Scientist: An aspartate on a helix of the target, a YlxR domain-containing protein from Actinomycetes, takes hydrogen bonds from two neighbouring residues of our nanobody.

The target sequence is MVPVRTCIGSRRRASRSSLLRVVALSDGRVVADPKAVMPGRGAWLTPTVDAYDLAVKRRAFRRALRLDRDPDTSAVLDHIVGLPETTTERPDMTEQAERLMDN

The starting nanobody is QVQLVESGGGLVQAGGSLRLSCAASGLTFSTNSVGWFRQAPGKEREFVAAILWSGSTVYADSVKGRFTISRDNSKNTQYLQMNSLKPEDTAVYYCAAFEDSSGVTPRTRAYWGQGTQVTVSS

This is the structural model for those sequences.
């Protein structure tokens, strides 16, 4: 049996392991907690740009994290889109990889 | 086959401006979230700016008020206008586009350009 949570962006239920936990910091930022170990109140988000976009439009970060104002959520987007994913295409094989091949 | 090609990088004096362009083929910018990232030597790649599918824009704190992302759907091209440039903006700038996968476990697939160098001298 697998724990299930609701994505605050899409409002769909999914396994906890497929969702990204997000947590509000005391400085008004919301950050990713991919290992789900940070203290405090958390919320769950499908780790896609579209789910993030829905959460922003619906003001879901503020509501789910019980904040007085809309938080800065750019660190969550940075986490979702800034990490490389495993593909056959290698956008990170620029200068470093080409330099190694030349040697 | 998806290709993203950046242009507009170069050497600029601190306080100056540059406009980066990214043209896409094999993928339509108007139906996808798009953005810019940068990587300085010895540092991890960091987020700069994005236009989300809904039309919302997001900026890193370090560039807010100085950088503006836009796109021209008729040319399948996105732009990054960079004003009030600082030496710490020196990096390789990467154009990106994001496709959410369909299926049981939704994920974002990222497509990346080759990068364009921006160097800001003091």

Colleague: That is the target's Asp53, held by CDR2. CDR3 covers target Val49 and Asp50, while the framework meets Leu77, Asp78 and Val81. Numbering runs sequentially along each chain, without an antibody scheme. All structures and binding effects here are computed and would need experimental confirmation.

Scientist: Every substitution is in the nanobody, and the best design so far is the template. Does it bind better with Ala110→Val?

Colleague: Yes, it is predicted to. This CDR3 alanine has no steady contact, whereas valine reaches target Val81 as the pose shifts, plausibly adding hydrophobic contact. It joins the template.

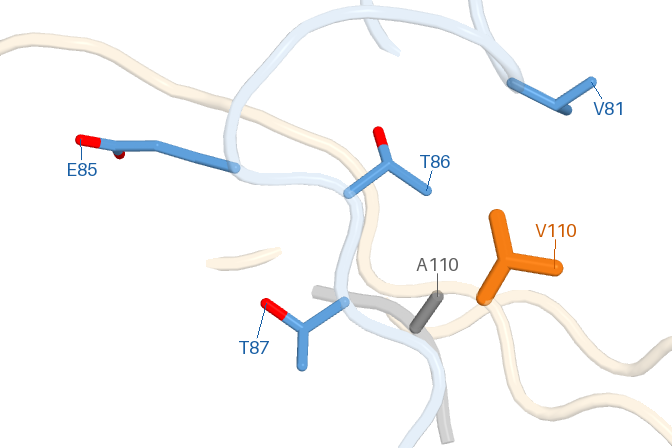
Ala110→Val near Val81 and Glu85, with the old side chain gray, the new one orange and target residues blue. Each close-up shows one of several predicted models, with close polar atoms joined by dashes; some don't hold up in repeat predictions, and the text doesn't count them.

Scientist: Would Phe98→Leu hurt its grip?

Colleague: Yes, predicted binding weakens sharply. In CDR3, Phe98 lies against target Val49 and Val81. The smaller leucine may fill that space less well in this template, but no reliable pose emerges to confirm it.

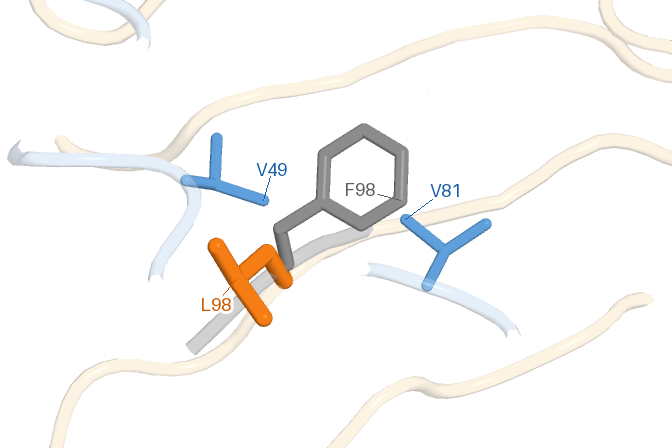
Phe98→Leu laid onto the earlier pose, with target Val49 and Val81.

Scientist: What does Ser102→Pro do?

Colleague: Decline, and a large one, in the prediction. Ser102 has no steady contact to lose, yet the variant finds no dependable pose. Proline's restricted backbone may distort CDR3.

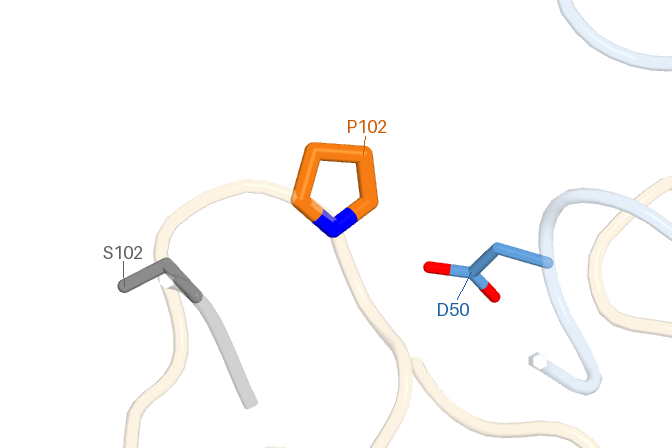
Ser102→Pro laid onto the earlier pose, near target Asp50.

Scientist: Is binding better with Phe98→Ser?

Colleague: No, it is predicted to be far worse, with no trustworthy pose. A small polar serine probably cannot replace the ring's hydrophobic cover over the target's two valines.

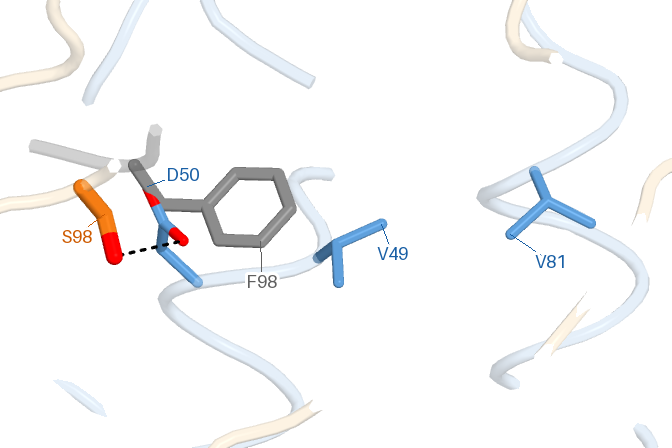
Phe98→Ser with target Val49, Asp50 and Val81.

Scientist: Would Ser54→Arg weaken the hold?

Colleague: Yes, greatly, as modelled. This CDR2 serine hydrogen-bonds to target Asp53 through both backbone and side chain, and arginine leaves the pose uncertain. Despite its complementary charge, it may be too long for that geometry, and target Lys57 is nearby.

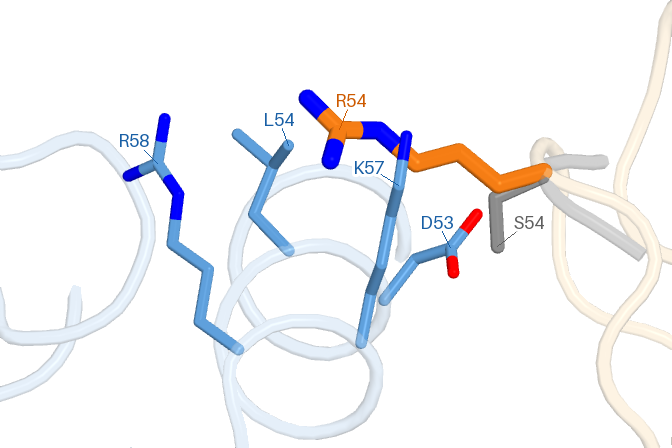
Ser54→Arg laid onto the earlier pose, with target Asp53, Lys57 and Arg58.

Scientist: A verdict on Leu52→Arg?

Colleague: Decline, predicted to be steep. CDR2's Leu52 rests against target Tyr52 and Asp53, while the variant has no convincing placement. Burying a long, charged side chain there is probably costly.

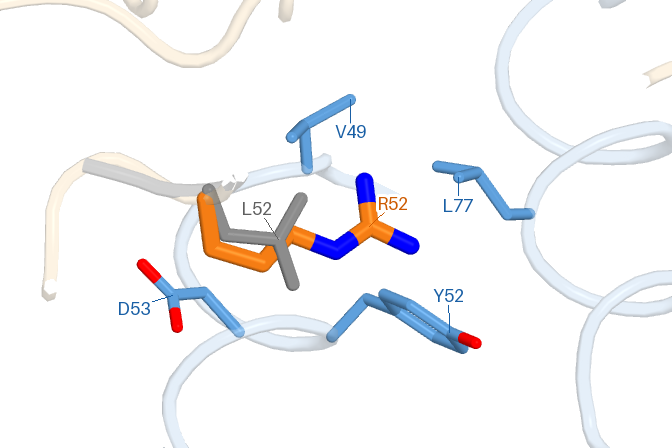
Leu52→Arg laid onto the earlier pose, with target Tyr52 and Asp53.

Scientist: Does Thr108→Ser improve binding?

Colleague: No, the prediction is about the same. Serine keeps this CDR3 residue's hydrogen bond to the backbone of target Val49, but loses the packing there and a backbone bond to Thr86. The pose shifts and nanobody Arg107 meets target Leu83, perhaps compensating. The template keeps threonine.

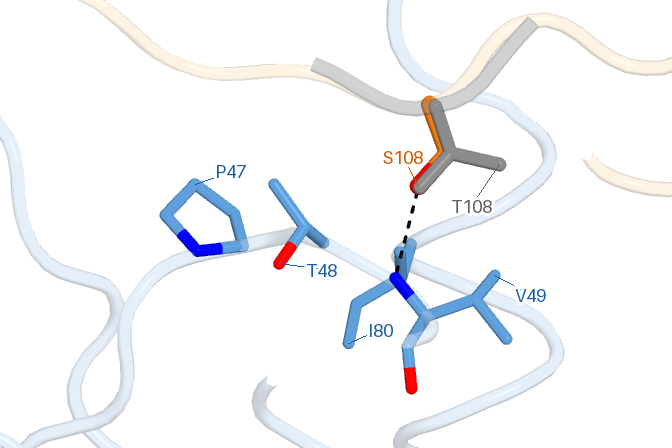
Thr108→Ser with target Pro47, Thr48 and Val49.

Scientist: Would Trp53→Arg + Phe98→Leu + Val104→Asp hurt the grip?

Colleague: No, the set is predicted to improve it, and all three enter the template. In CDR2, Arg53 keeps tryptophan's backbone bond to target Asp53 and adds a salt bridge to Asp50. Leu98 still covers target Val49 and Val81, and CDR3 position 104 has no steady contact before or after. The salt bridge is a plausible contributor, but this step cannot assign credit. Leu98 fares badly alone, so its effect evidently depends on context.

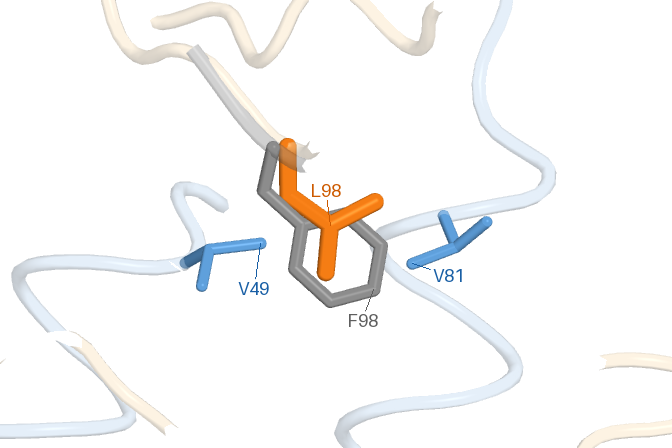
Phe98→Leu within the combined variant, with target Val49 and Val81.

Scientist: How would you sum up Asn32→Lys?

Colleague: Improvement, as computed, so it is carried forward. Neither residue at this CDR1 position steadily touches the target. Elsewhere, Arg107 gains contact with target Glu85, while Val58 loses target Leu77 and Asp100 stops packing against target Val49. Added positive charge might suit the acidic site, but the contacts give no clear explanation.

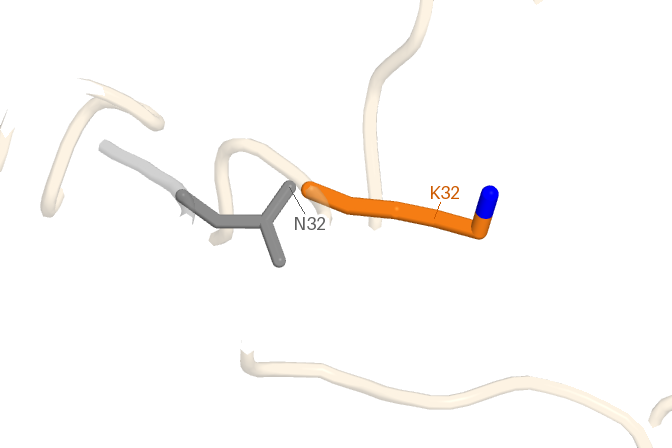
Asn32→Lys, with no target residue close enough to draw.

Scientist: Does the nanobody bind better with Ala50→Gly?

Colleague: No, about equally in the model, so alanine stays. This CDR2 residue only grazes target Leu77, and glycine makes no steady contact. In the shifted pose, Val58 trades target Ser74 for Val56, Asp61 engages target Asp72, and Phe47 loses target Asp78. These changes seem to cancel.

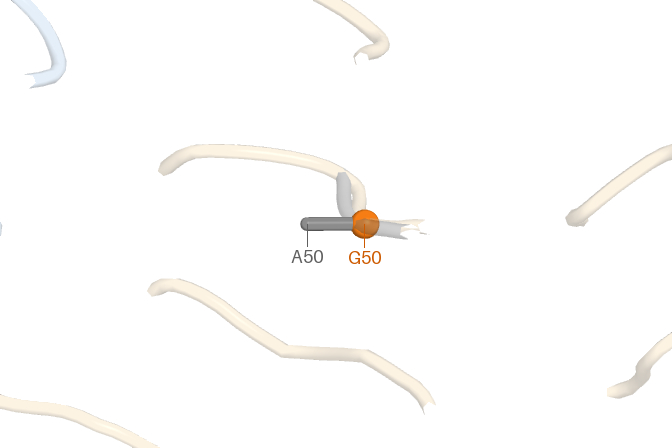
Ala50→Gly, with the old nanobody laid onto the new pose and no target residue close enough to draw.

Scientist: Would Ser33→Asp loosen the grip?

Colleague: Yes, severely, by prediction, and no credible pose remains. CDR1's Ser33 brushes target Val49 and Asp53. A carboxylate there would probably be repelled by that aspartate and poorly solvated beside the valine.

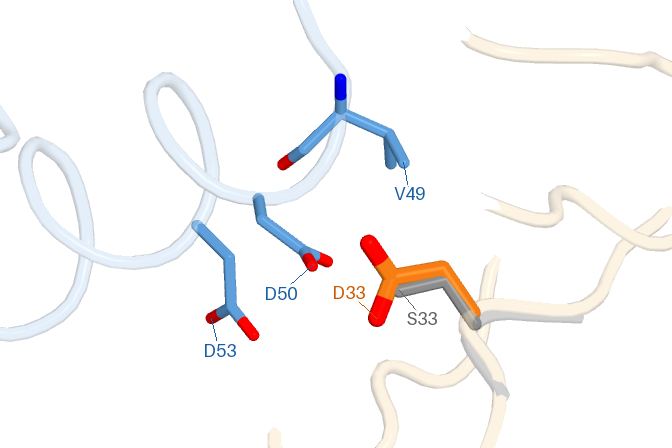
Ser33→Asp laid onto the earlier pose, with target Val49, Asp50 and Asp53.

Scientist: Your word for Thr108→Pro?

Colleague: Decline, a large predicted one. Proline loses both the hydrogen bond and the packing at target Val49. The pose shifts, Leu98 also leaves that valine, and Asp100 loses its bond to target Thr48 and its packing on Asp50. Since serine is tolerated, the hydroxyl, a backbone free of proline's constraint, or both seem important.

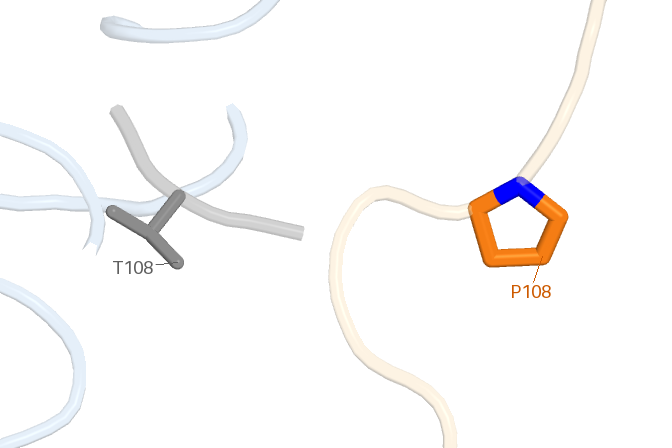
Thr108→Pro, with the old nanobody laid onto the new pose and no target residue close enough to draw.

Scientist: Is Asp104→Asn an improvement?

Colleague: No, predicted binding is about unchanged. Neither side chain steadily contacts the target, suggesting that the charge here matters little. Asp104 stays.

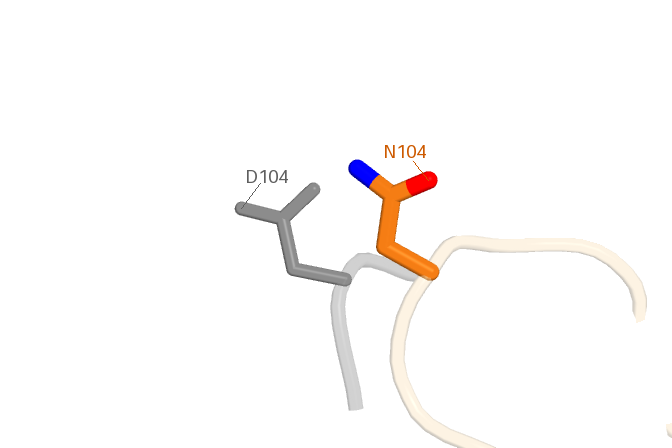
Asp104→Asn, with no target residue close enough to draw.

Scientist: Would Leu98→Phe + Asp100→Val + Arg109→Val, all in CDR3, hurt binding?

Colleague: Yes, markedly, in the prediction. Phe98 keeps both valine contacts, and position 109 only skims target Thr86 either way. Val100 still touches target Asp50 but forfeits aspartate's hydrogen bonds to Thr48 and the backbone of Val49 and Asp50. As the pose shifts, Pro106 and Arg107 lose target Thr46 and Leu83, respectively. The lost bonds may outweigh relief from the repulsion between the aspartates, though no substitution is isolated.

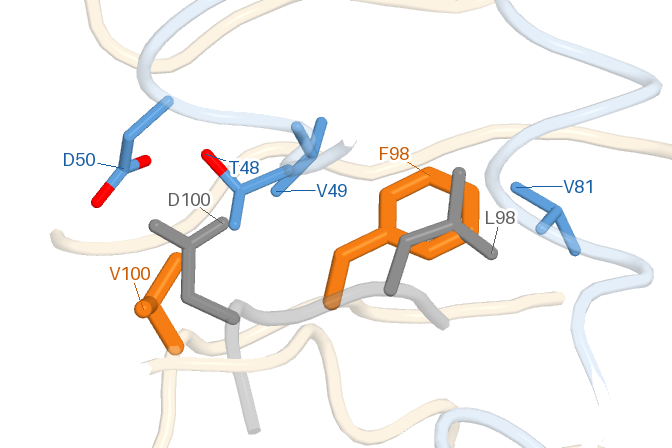
Asp100→Val + Leu98→Phe with target Thr48, Val49, Asp50 and Val81.

Scientist: And a word for Leu98→Phe + Pro106→Arg + Thr108→Asn?

Colleague: Decline, computed to be large, with no reliable pose. The set replaces the CDR3 residues touching target Val49, Val81 and Thr46, including the threonine that bonds to Val49. Earlier templates accommodate Phe98, which casts suspicion on the other two without settling it.

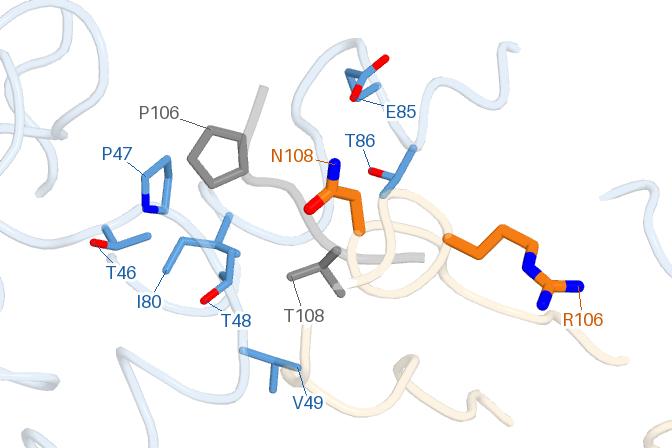
Thr108→Asn + Pro106→Arg laid onto the earlier pose, with target Thr46, Val49 and Glu85.

Scientist: Does Arg53→Gly + Arg109→Phe + Tyr111→Arg bind better?

Colleague: No, it is predicted to be worse. Gly53 retains the backbone bond to target Asp53 but loses the salt bridge to Asp50. Position 109 goes from brushing target Thr86 to brushing Glu85, and 111 makes no steady contact either way. The pose shifts, Pro106 moves from target Thr46 to Thr48, and Ser33 and Val110 gain contact with target Val49 and Val81, respectively. Losing the bridge may explain the decline, but the substitutions are not separated.

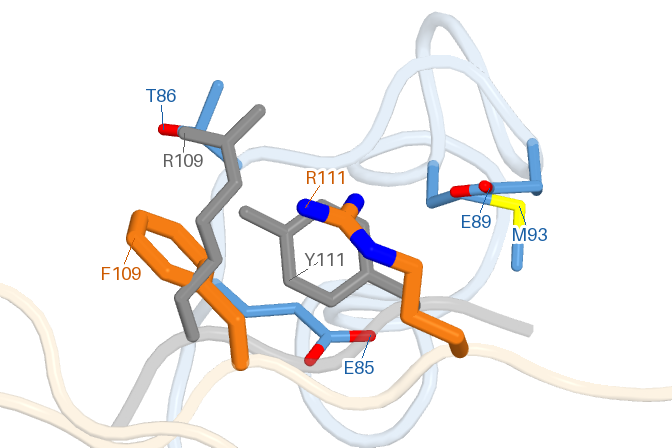
Arg109→Phe + Tyr111→Arg with target Glu85, Thr86 and Glu89.

Scientist: Which design is best overall?

Colleague: The template carrying Asn32→Lys + Trp53→Arg + Phe98→Leu + Val104→Asp + Ala110→Val. It is predicted to bind far better than the start, with a confidently modelled interface.

Its sequence is QVQLVESGGGLVQAGGSLRLSCAASGLTFSTKSVGWFRQAPGKEREFVAAILRSGSTVYADSVKGRFTISRDNSKNTQYLQMNSLKPEDTAVYYCAALEDSSGDTPRTRVYWGQGTQVTVSS

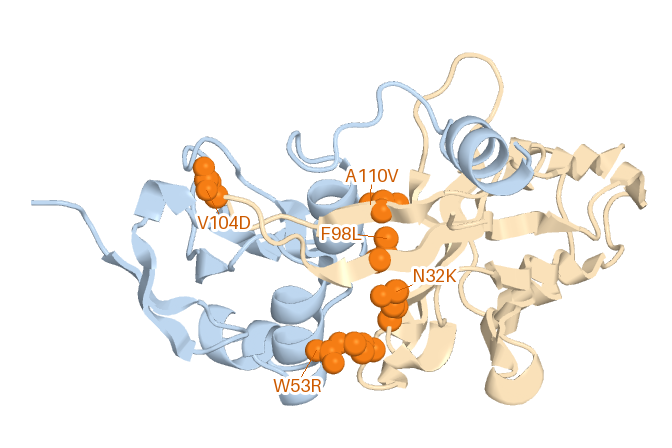
The final complex, with the target pale blue, the nanobody pale orange and side chains that differ from the start as orange spheres.

Scientist: What does this target want from a binder?

Colleague: The predictions favor hydrophobic cover for its Val49 and Val81, from leucine or phenylalanine at nanobody position 98, depending on context, with framework Phe37 and Trp112 also against Val81. Valine is preferred to alanine at 110, although its direct contact comes and goes. Nanobody Leu52 covers target Tyr52, and Phe47 covers target Leu77.

The polar contacts call for Ser54 and the backbone of position 53 facing target Asp53, probably arginine at 53 for target Asp50, and Asp100 with a small hydroxyl side chain at 108 for the backbone around target Val49. Lysine is favored at 32, for unclear reasons. Avoid arginine at nanobody positions 52 and 54, aspartate at 33, serine at 98, and proline at 102 or 108.